User: What is the target, and where does the binder sit on it?

Target sequence: MYLFLVNYKKPLEEVEKNLEAHRAYLDKYYSLKKFIFSGRRNPRTGGCILCNASNEAEVKAIIKEDPFYFKGIADYEILDISLTKYAAGFEKFL

Starting binder: SYERIEEVAQRLHDFLEENGFSEELETFEFHQGRSTRAIARLRASGGKDEDAAIILEIALSTFRSLGDRVKSAEFEALLAELEAAR

Co-folded model of the target and the binder:
Amino acid sequence: MYLFLVNYKKPLEEVEKNLEAHRAYLDKYYSLKKFIFSGRRNPRTGGCILCNASNEAEVKAIIKEDPFYFKGIADYEILDISLTKYAAGFEKFL
Amino acid sequence: SYERIEEVAQRLHDFLEENGFSEELETFEFHQGRSTRAIARLRASGGKDEDAAIILEIALSTFRSLGDRVKSAEFEALLAELEAAR
Repeated sequence: MYLFLVNYKKPLEEVEKNLEAHRAYLDKYYSLKKFIFSGRRNPRTGGCILCNASNEAEVKAIIKEDPFYFKGIADYEILDISLTKYAAGFEKFL
Repeated sequence: SYERIEEVAQRLHDFLEENGFSEELETFEFHQGRSTRAIARLRASGGKDEDAAIILEIALSTFRSLGDRVKSAEFEALLAELEAAR
């Protein structure tokens, strides 16, 4: 299981101009059942994405498709996590 | 051409529907709608709308990923026509 921290490198004006394309990317990976949730951090310095991928190579390929990434709007930090406990019902995403 | 993309996408849609790929069809329809709007923007801008071009490519890549799950020679042939049209 991988948690992405999406860190903005550009002003929010530039982030907002690219949100529609970024959301299309998110929706692709929701449709493929790779993304579980995404959210905006507070303060608004970036976002996060929980990704159910098999390995680091797959994760890197997924990240490279994000318009925020390939247009230099954001960097990604990747946290490889092993789930030890979770709320009842979360199993449907595993 | 955009017209050919739309024609082949309709044939891909019909294939999924006729063969009972319900989950894949729902995904396809969602991204087909997004691609249709992106094509309209590209036509209006003479192909200059970079964000619409990115959105279209994302929809087309989603259709390719669906093909890996459908695993049908007919569906793969239609995907190849779609890829040639872009």

Model: The target is a bacterial YCII-related domain-containing protein. The site is mostly helical, with Ala21, Ala24 and Tyr25 among charged residues such as Glu20, Asp27 and Lys28. The 86-residue minibinder meets it with helices 2 and 3. All structures and outcomes here are computed predictions, not measurements, and real binding may differ.

User: With leucine in place of Phe30 and glutamine in place of Arg69, does the binder hold the target more tightly?

Model: No, much less tightly, by prediction. In helix 2, Phe30 rests against target Asp27, while Arg69 in helix 3 grazes target Ser31. The mutant has no reliable placement, so its contacts cannot explain the loss. The starting design remains the reference, the best so far and the basis for the next mutant.

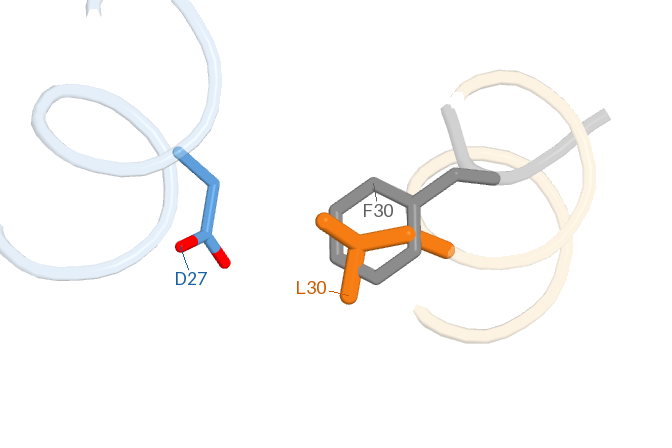
Leucine in place of Phe30 near target Asp27, with the old side chain gray, the new one orange and target residues blue. Here and below, any dashes link polar atoms that lie close in one sampled model; the text counts only contacts that most of the models share.

User: Does asparagine in place of Phe30, with phenylalanine in place of His31, lose or gain affinity?

Model: It loses predicted affinity. Asn30 hardly reaches target Asp27. Phe31 lies against target Ala24 and Asp27 but cannot make histidine's hydrogen bond to target Ser31. The salt bridge to target Glu20 also passes from binder Arg41 to Arg37. Either mutation could be responsible.

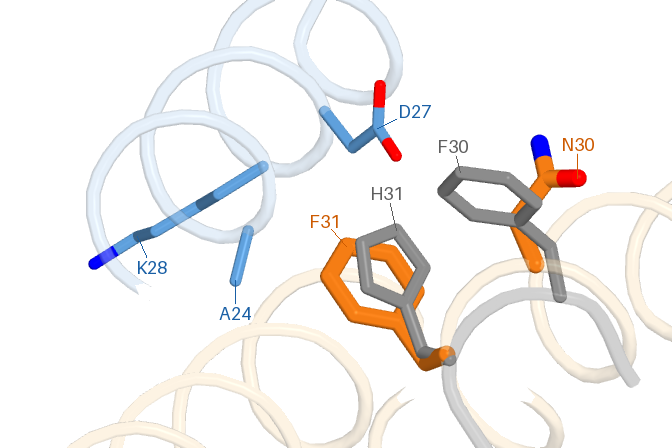
Phenylalanine for His31 and asparagine for Phe30 near target Ala24, Asp27 and Lys28, with the old binder overlaid on the new pose.

User: True or false: glutamine in place of Glu50 and valine in place of Ile58 would boost affinity.

Model: False; predicted affinity falls steeply. In helix 3, Glu50 has no lasting target contact, but Ile58 nestles among target Ala24, Tyr25 and Lys28. The smaller valine may underfill that space, though the mutant's position is too uncertain to tell.

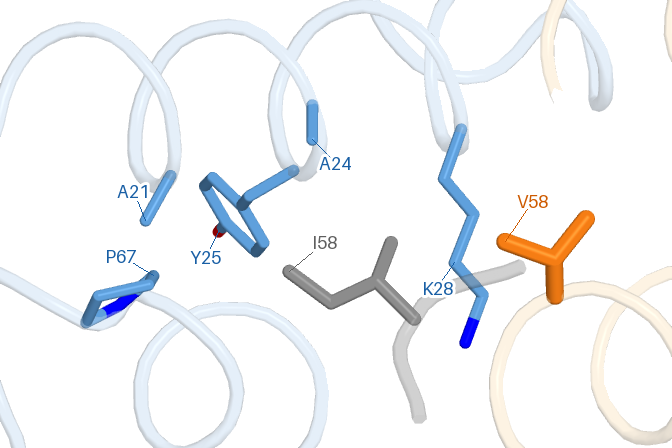
Valine for Ile58, overlaid on the earlier pose, near target Ala24, Tyr25 and Lys28.

User: With asparagine in place of Glu23 and valine in place of Ile58, how well does it bind?

Model: Probably far less well, and no dependable pose emerges. The mutations remove the charge that Glu23, in helix 2, pairs with target Lys33, and shorten Ile58 again. Suspicion falls on the shared valine, although neither mutant isolates it.

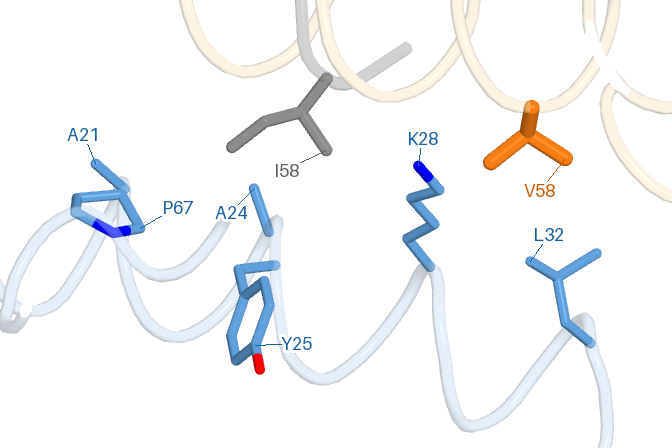
Valine for Ile58, overlaid on the earlier pose, near target Ala24, Tyr25, Lys28 and Leu32.

User: Is a mutant with tyrosine in place of Arg34, glutamine in place of Arg69 and glutamate in place of Ala73 a weaker or stronger partner?

Model: Much stronger, the prediction suggests. Arg34 in helix 2 touches target Ala24 and forms a salt bridge with Asp27. Tyr34 lies against both and hydrogen-bonds to Asp27, plausibly because a ring with a hydroxyl suits a small nonpolar residue beside an acid. Gln69 only brushes target Leu32, Glu73 in helix 4 makes no stable contact, and binder Glu23 loses its salt bridge. Tyrosine is the likeliest cause, but it is not isolated. This mutant becomes the reference.

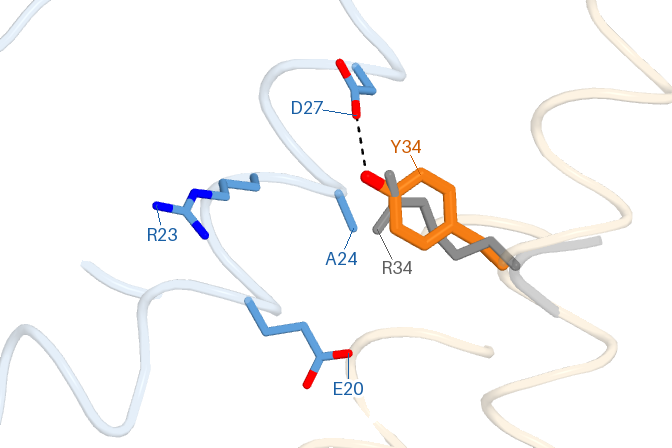
Tyrosine for Arg34 near target Glu20, Arg23, Ala24 and Asp27.

User: Is lysine in place of His31, with aspartate in place of Ser61, expected to increase affinity?

Model: No; a large decrease is expected. Lys31 keeps histidine's contacts with target Asp27 but loses those with Lys28 and Ser31. In helix 3, Asp61 turns serine's hydrogen bond to target Lys28 into a salt bridge, yet sits close to target Glu65, which may repel it.

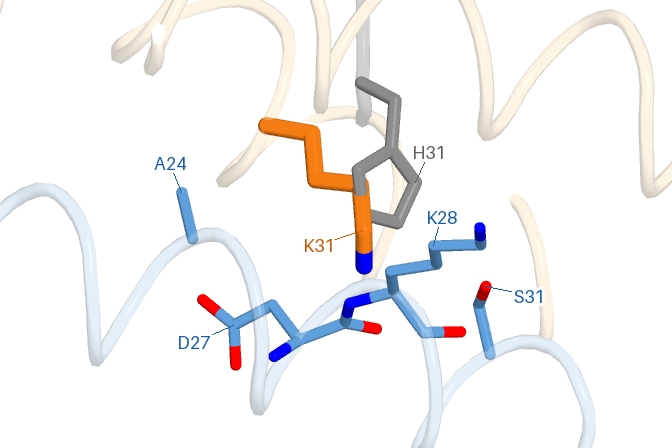
Lysine for His31 near target Ala24, Asp27, Lys28 and Ser31.

User: Does a mutant with phenylalanine in place of Tyr34 and asparagine in place of Ser65 bind more tightly than the reference?

Model: No, far less tightly in the model. Phenylalanine lacks the hydroxyl that Tyr34 offers target Asp27, and asparagine adds polar bulk where Ser65, in helix 3, meets target Leu32. Either might hurt, but there is no trustworthy pose to inspect.

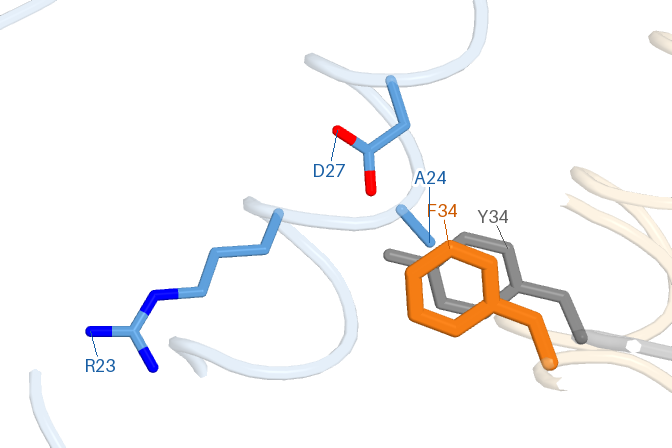
Phenylalanine for Tyr34 near target Arg23, Ala24 and Asp27.

User: Is affinity lost or gained with asparagine in place of Thr27 and glutamine in place of both Arg41 and Asp51?

Model: A great deal of predicted affinity is lost. In helix 2, Asn27 meets target Ser31 more fully, but Gln41 gives up the salt bridge to target Glu20. In helix 3, Gln51 trades the bridge to target Lys71 for a hydrogen bond to target Asn18. Binder Ile55 also leaves target Ala24. New bridges from binder Glu23 and Arg37 apparently do not compensate.

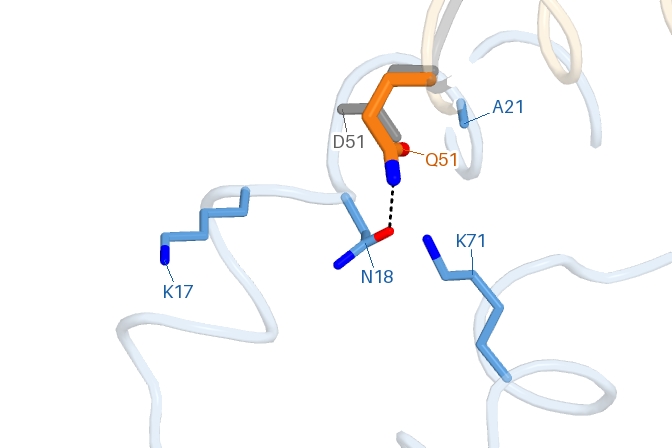
Glutamine for Asp51 near target Lys17, Asn18, Ala21 and Lys71.

User: True or false: glutamine in place of Ile54 and methionine in place of Ser65 would boost affinity.

Model: False; computed affinity drops sharply, and the binder cannot be placed with confidence. Ile54 in helix 3 covers target Pro67 and Phe70, a nonpolar patch that may suit glutamine poorly. Methionine might also crowd target Leu32, which the small serine already reaches.

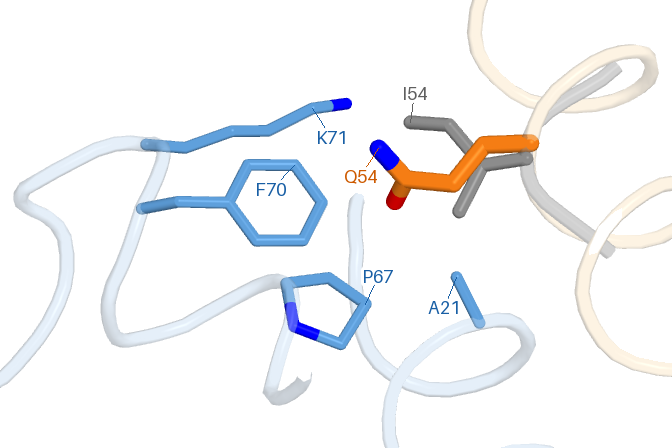
Glutamine for Ile54 near target Ala21, Pro67, Phe70 and Lys71.

User: How well does it bind with tryptophan in place of Phe30, threonine in place of Tyr34 and methionine in place of Arg41?

Model: Far less well, according to the prediction. Trp30 stays against target Asp27 and adds a hydrogen bond, but the short Thr34 loses tyrosine's contacts, and the neutral Met41 merely skims target Glu20. Those losses probably outweigh the new bond.

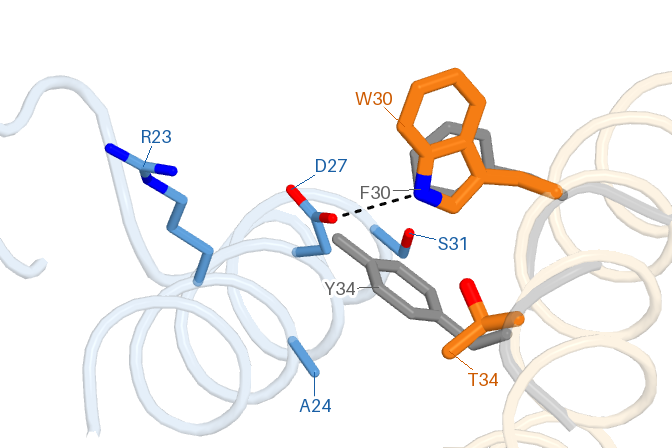
Threonine for Tyr34 and tryptophan for Phe30 near target Arg23, Ala24, Asp27 and Ser31.

User: Do asparagine in place of Arg41, leucine in place of Ile55 and aspartate in place of Ser61 make a weaker or stronger partner?

Model: A much weaker one, as modelled. Asn41 loses target Glu20, which pairs with binder Arg37 instead. Leu55 in helix 3 still touches target Glu20 and Ala21 but misses Ala24. Asp61 loses the hydrogen bond to target Lys28 and again approaches the like charge of target Glu65. Any of these could contribute.

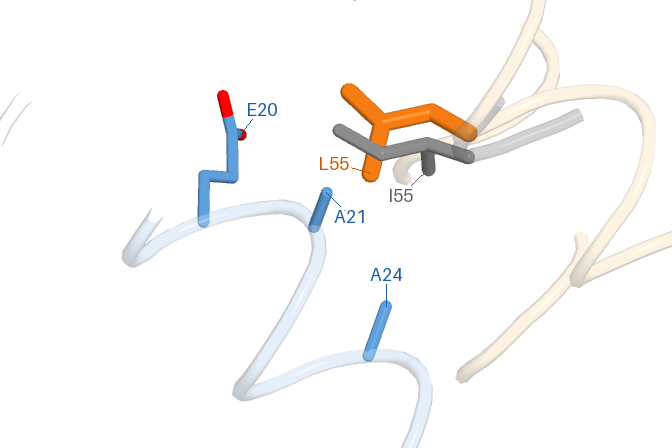
Leucine for Ile55 near target Glu20, Ala21 and Ala24.

User: Is leucine in place of Thr27, with methionine in place of Phe30, expected to increase affinity?

Model: No; little or no change is expected. Leu27 makes fuller contact with target Ser31, and Met30 takes over the ring's place against target Asp27, suggesting that position 30 need not be aromatic. Neither mutation is kept.

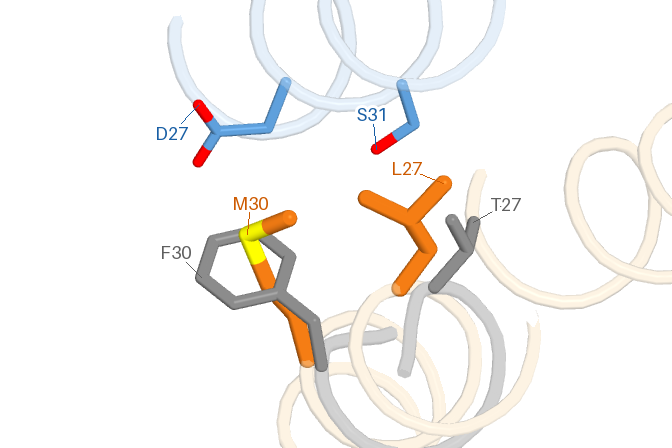
Methionine for Phe30 and leucine for Thr27 near target Asp27 and Ser31.

User: With asparagine in place of Asp51 and glycine in place of Ser65, does it bind more tightly?

Model: Yes, tighter binding is predicted. Asn51 gives up the salt bridge to target Lys71 and hydrogen-bonds to the backbone of target Lys17, while binder Glu50 takes over Lys71. Gly65 scarcely meets target Leu32. Adding a backbone bond while keeping Lys71 paired may explain the gain, though glycine's share is unknown. Both mutations enter the reference.

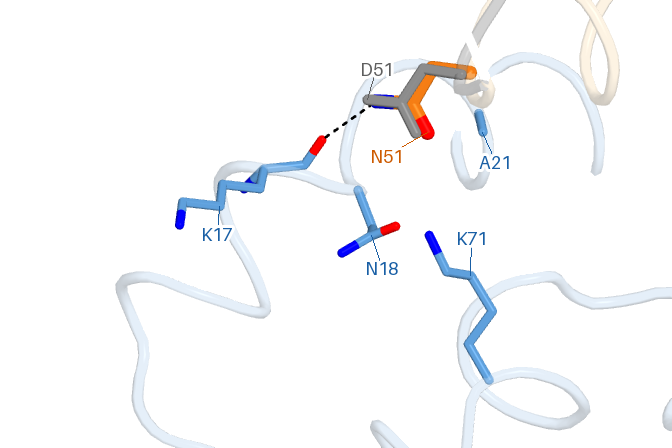
Asparagine for Asp51 near target Lys17, Asn18, Ala21 and Lys71.

User: True or false: alanine in place of Thr27 and leucine in place of Phe30 would boost affinity.

Model: True, predicted affinity goes up. Ala27 settles against target Ser31, which threonine only grazes, and Leu30 keeps the contact with target Asp27. Binder His31 gains contact with target Lys28 and a hydrogen bond to the Asp27 backbone, and binder Asn51 bonds to target Lys71. Some packing on target Ser31 and Pro67 is lost, by binder His31 and Ile54 respectively. Smaller side chains may let helix 2 seat better. Both mutations join the reference, so leucine's poor showing in the first mutant probably reflects its context.

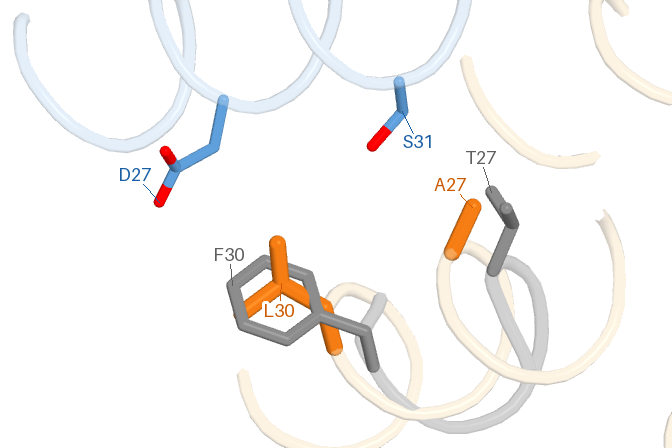
Leucine for Phe30 and alanine for Thr27 near target Asp27 and Ser31.

User: Is the binder a weaker or stronger partner with phenylalanine in place of Tyr34, histidine in place of Glu50 and leucine in place of Ile54?

Model: Far weaker, it appears from the model. Phe34 still touches target Asp27 but loses the hydrogen bond and the contact with target Ala24. His50 lets go of target Lys71. Leu54 reaches target Ala21 and Pro67 as well as Phe70, yet the extra packing seemingly cannot offset those losses.

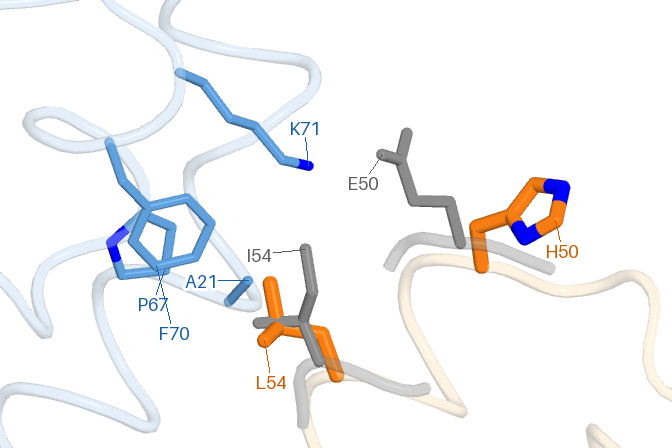
Leucine for Ile54 and histidine for Glu50 near target Ala21, Pro67, Phe70 and Lys71.

User: Are proline in place of Ala27, leucine in place of Glu50 and aspartate in place of Asn51 expected to increase affinity?

Model: No; a large decrease is expected. Leu50 makes no lasting contact, and Asp51 takes back the salt bridge to target Lys71 but loses the backbone bond to target Lys17. Pro27 only brushes target Ser31 and may distort helix 2, where Glu23 loses its bridge to target Lys33.

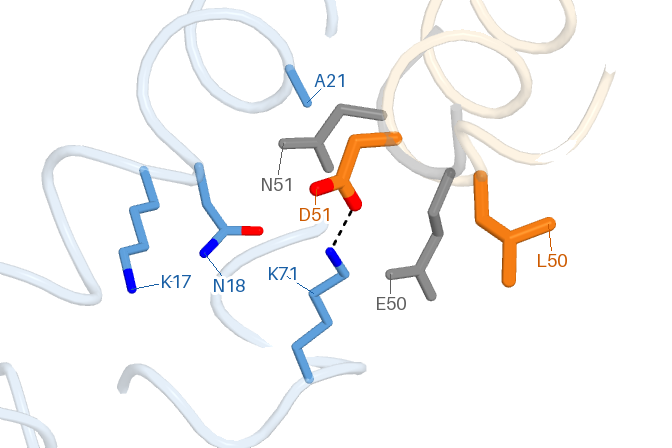
Aspartate for Asn51 and leucine for Glu50 near target Lys17, Asn18, Ala21 and Lys71.

User: Which design is best overall?

Model: The reference carrying Ala27, Leu30, Tyr34, Asn51, Gly65, Gln69 and Glu73. It is predicted to bind far better than the starting design, with a confidently modelled interface.

Final sequence: SYERIEEVAQRLHDFLEENGFSEELEAFELHQGYSTRAIARLRASGGKDENAAIILEIALSTFRGLGDQVKSEEFEALLAELEAAR

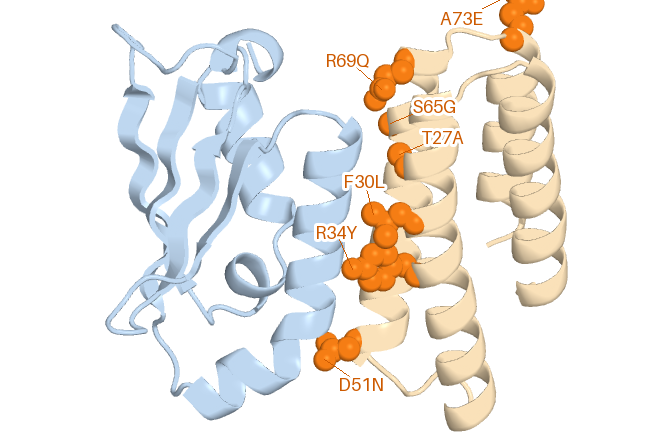
The whole final complex, with the target pale blue, the binder pale orange and side chains that differ from the start as orange spheres.

User: What does this target want from a binder?

Model: The predictions favor a nonpolar core on helix 3: Ile54 against target Phe70, Ile55 over target Ala21 and Ala24, and Ile58 among target Ala24, Tyr25 and Lys28. On helix 2 they favor rings that both pack and hydrogen-bond, with Tyr34 at target Asp27 and His31 at target Asp27 and Ser31, beside modest nonpolar side chains at 27 and 30.

Around that core, they favor complementary charges, pairing binder Glu23, Arg41 and Glu50 with target Lys33, Glu20 and Lys71 respectively. Neutral hydrogen-bonding groups suit positions 51 and 61, facing the target's Lys17 backbone and Lys28.

They disfavor mutants that shorten Ile58, strip the hydroxyl or ring from Tyr34, replace His31, Arg41 or Glu50, put an acid at 61 or proline at 27, or enlarge residue 65. Every mutant combines mutations, so these preferences for single positions remain inferences.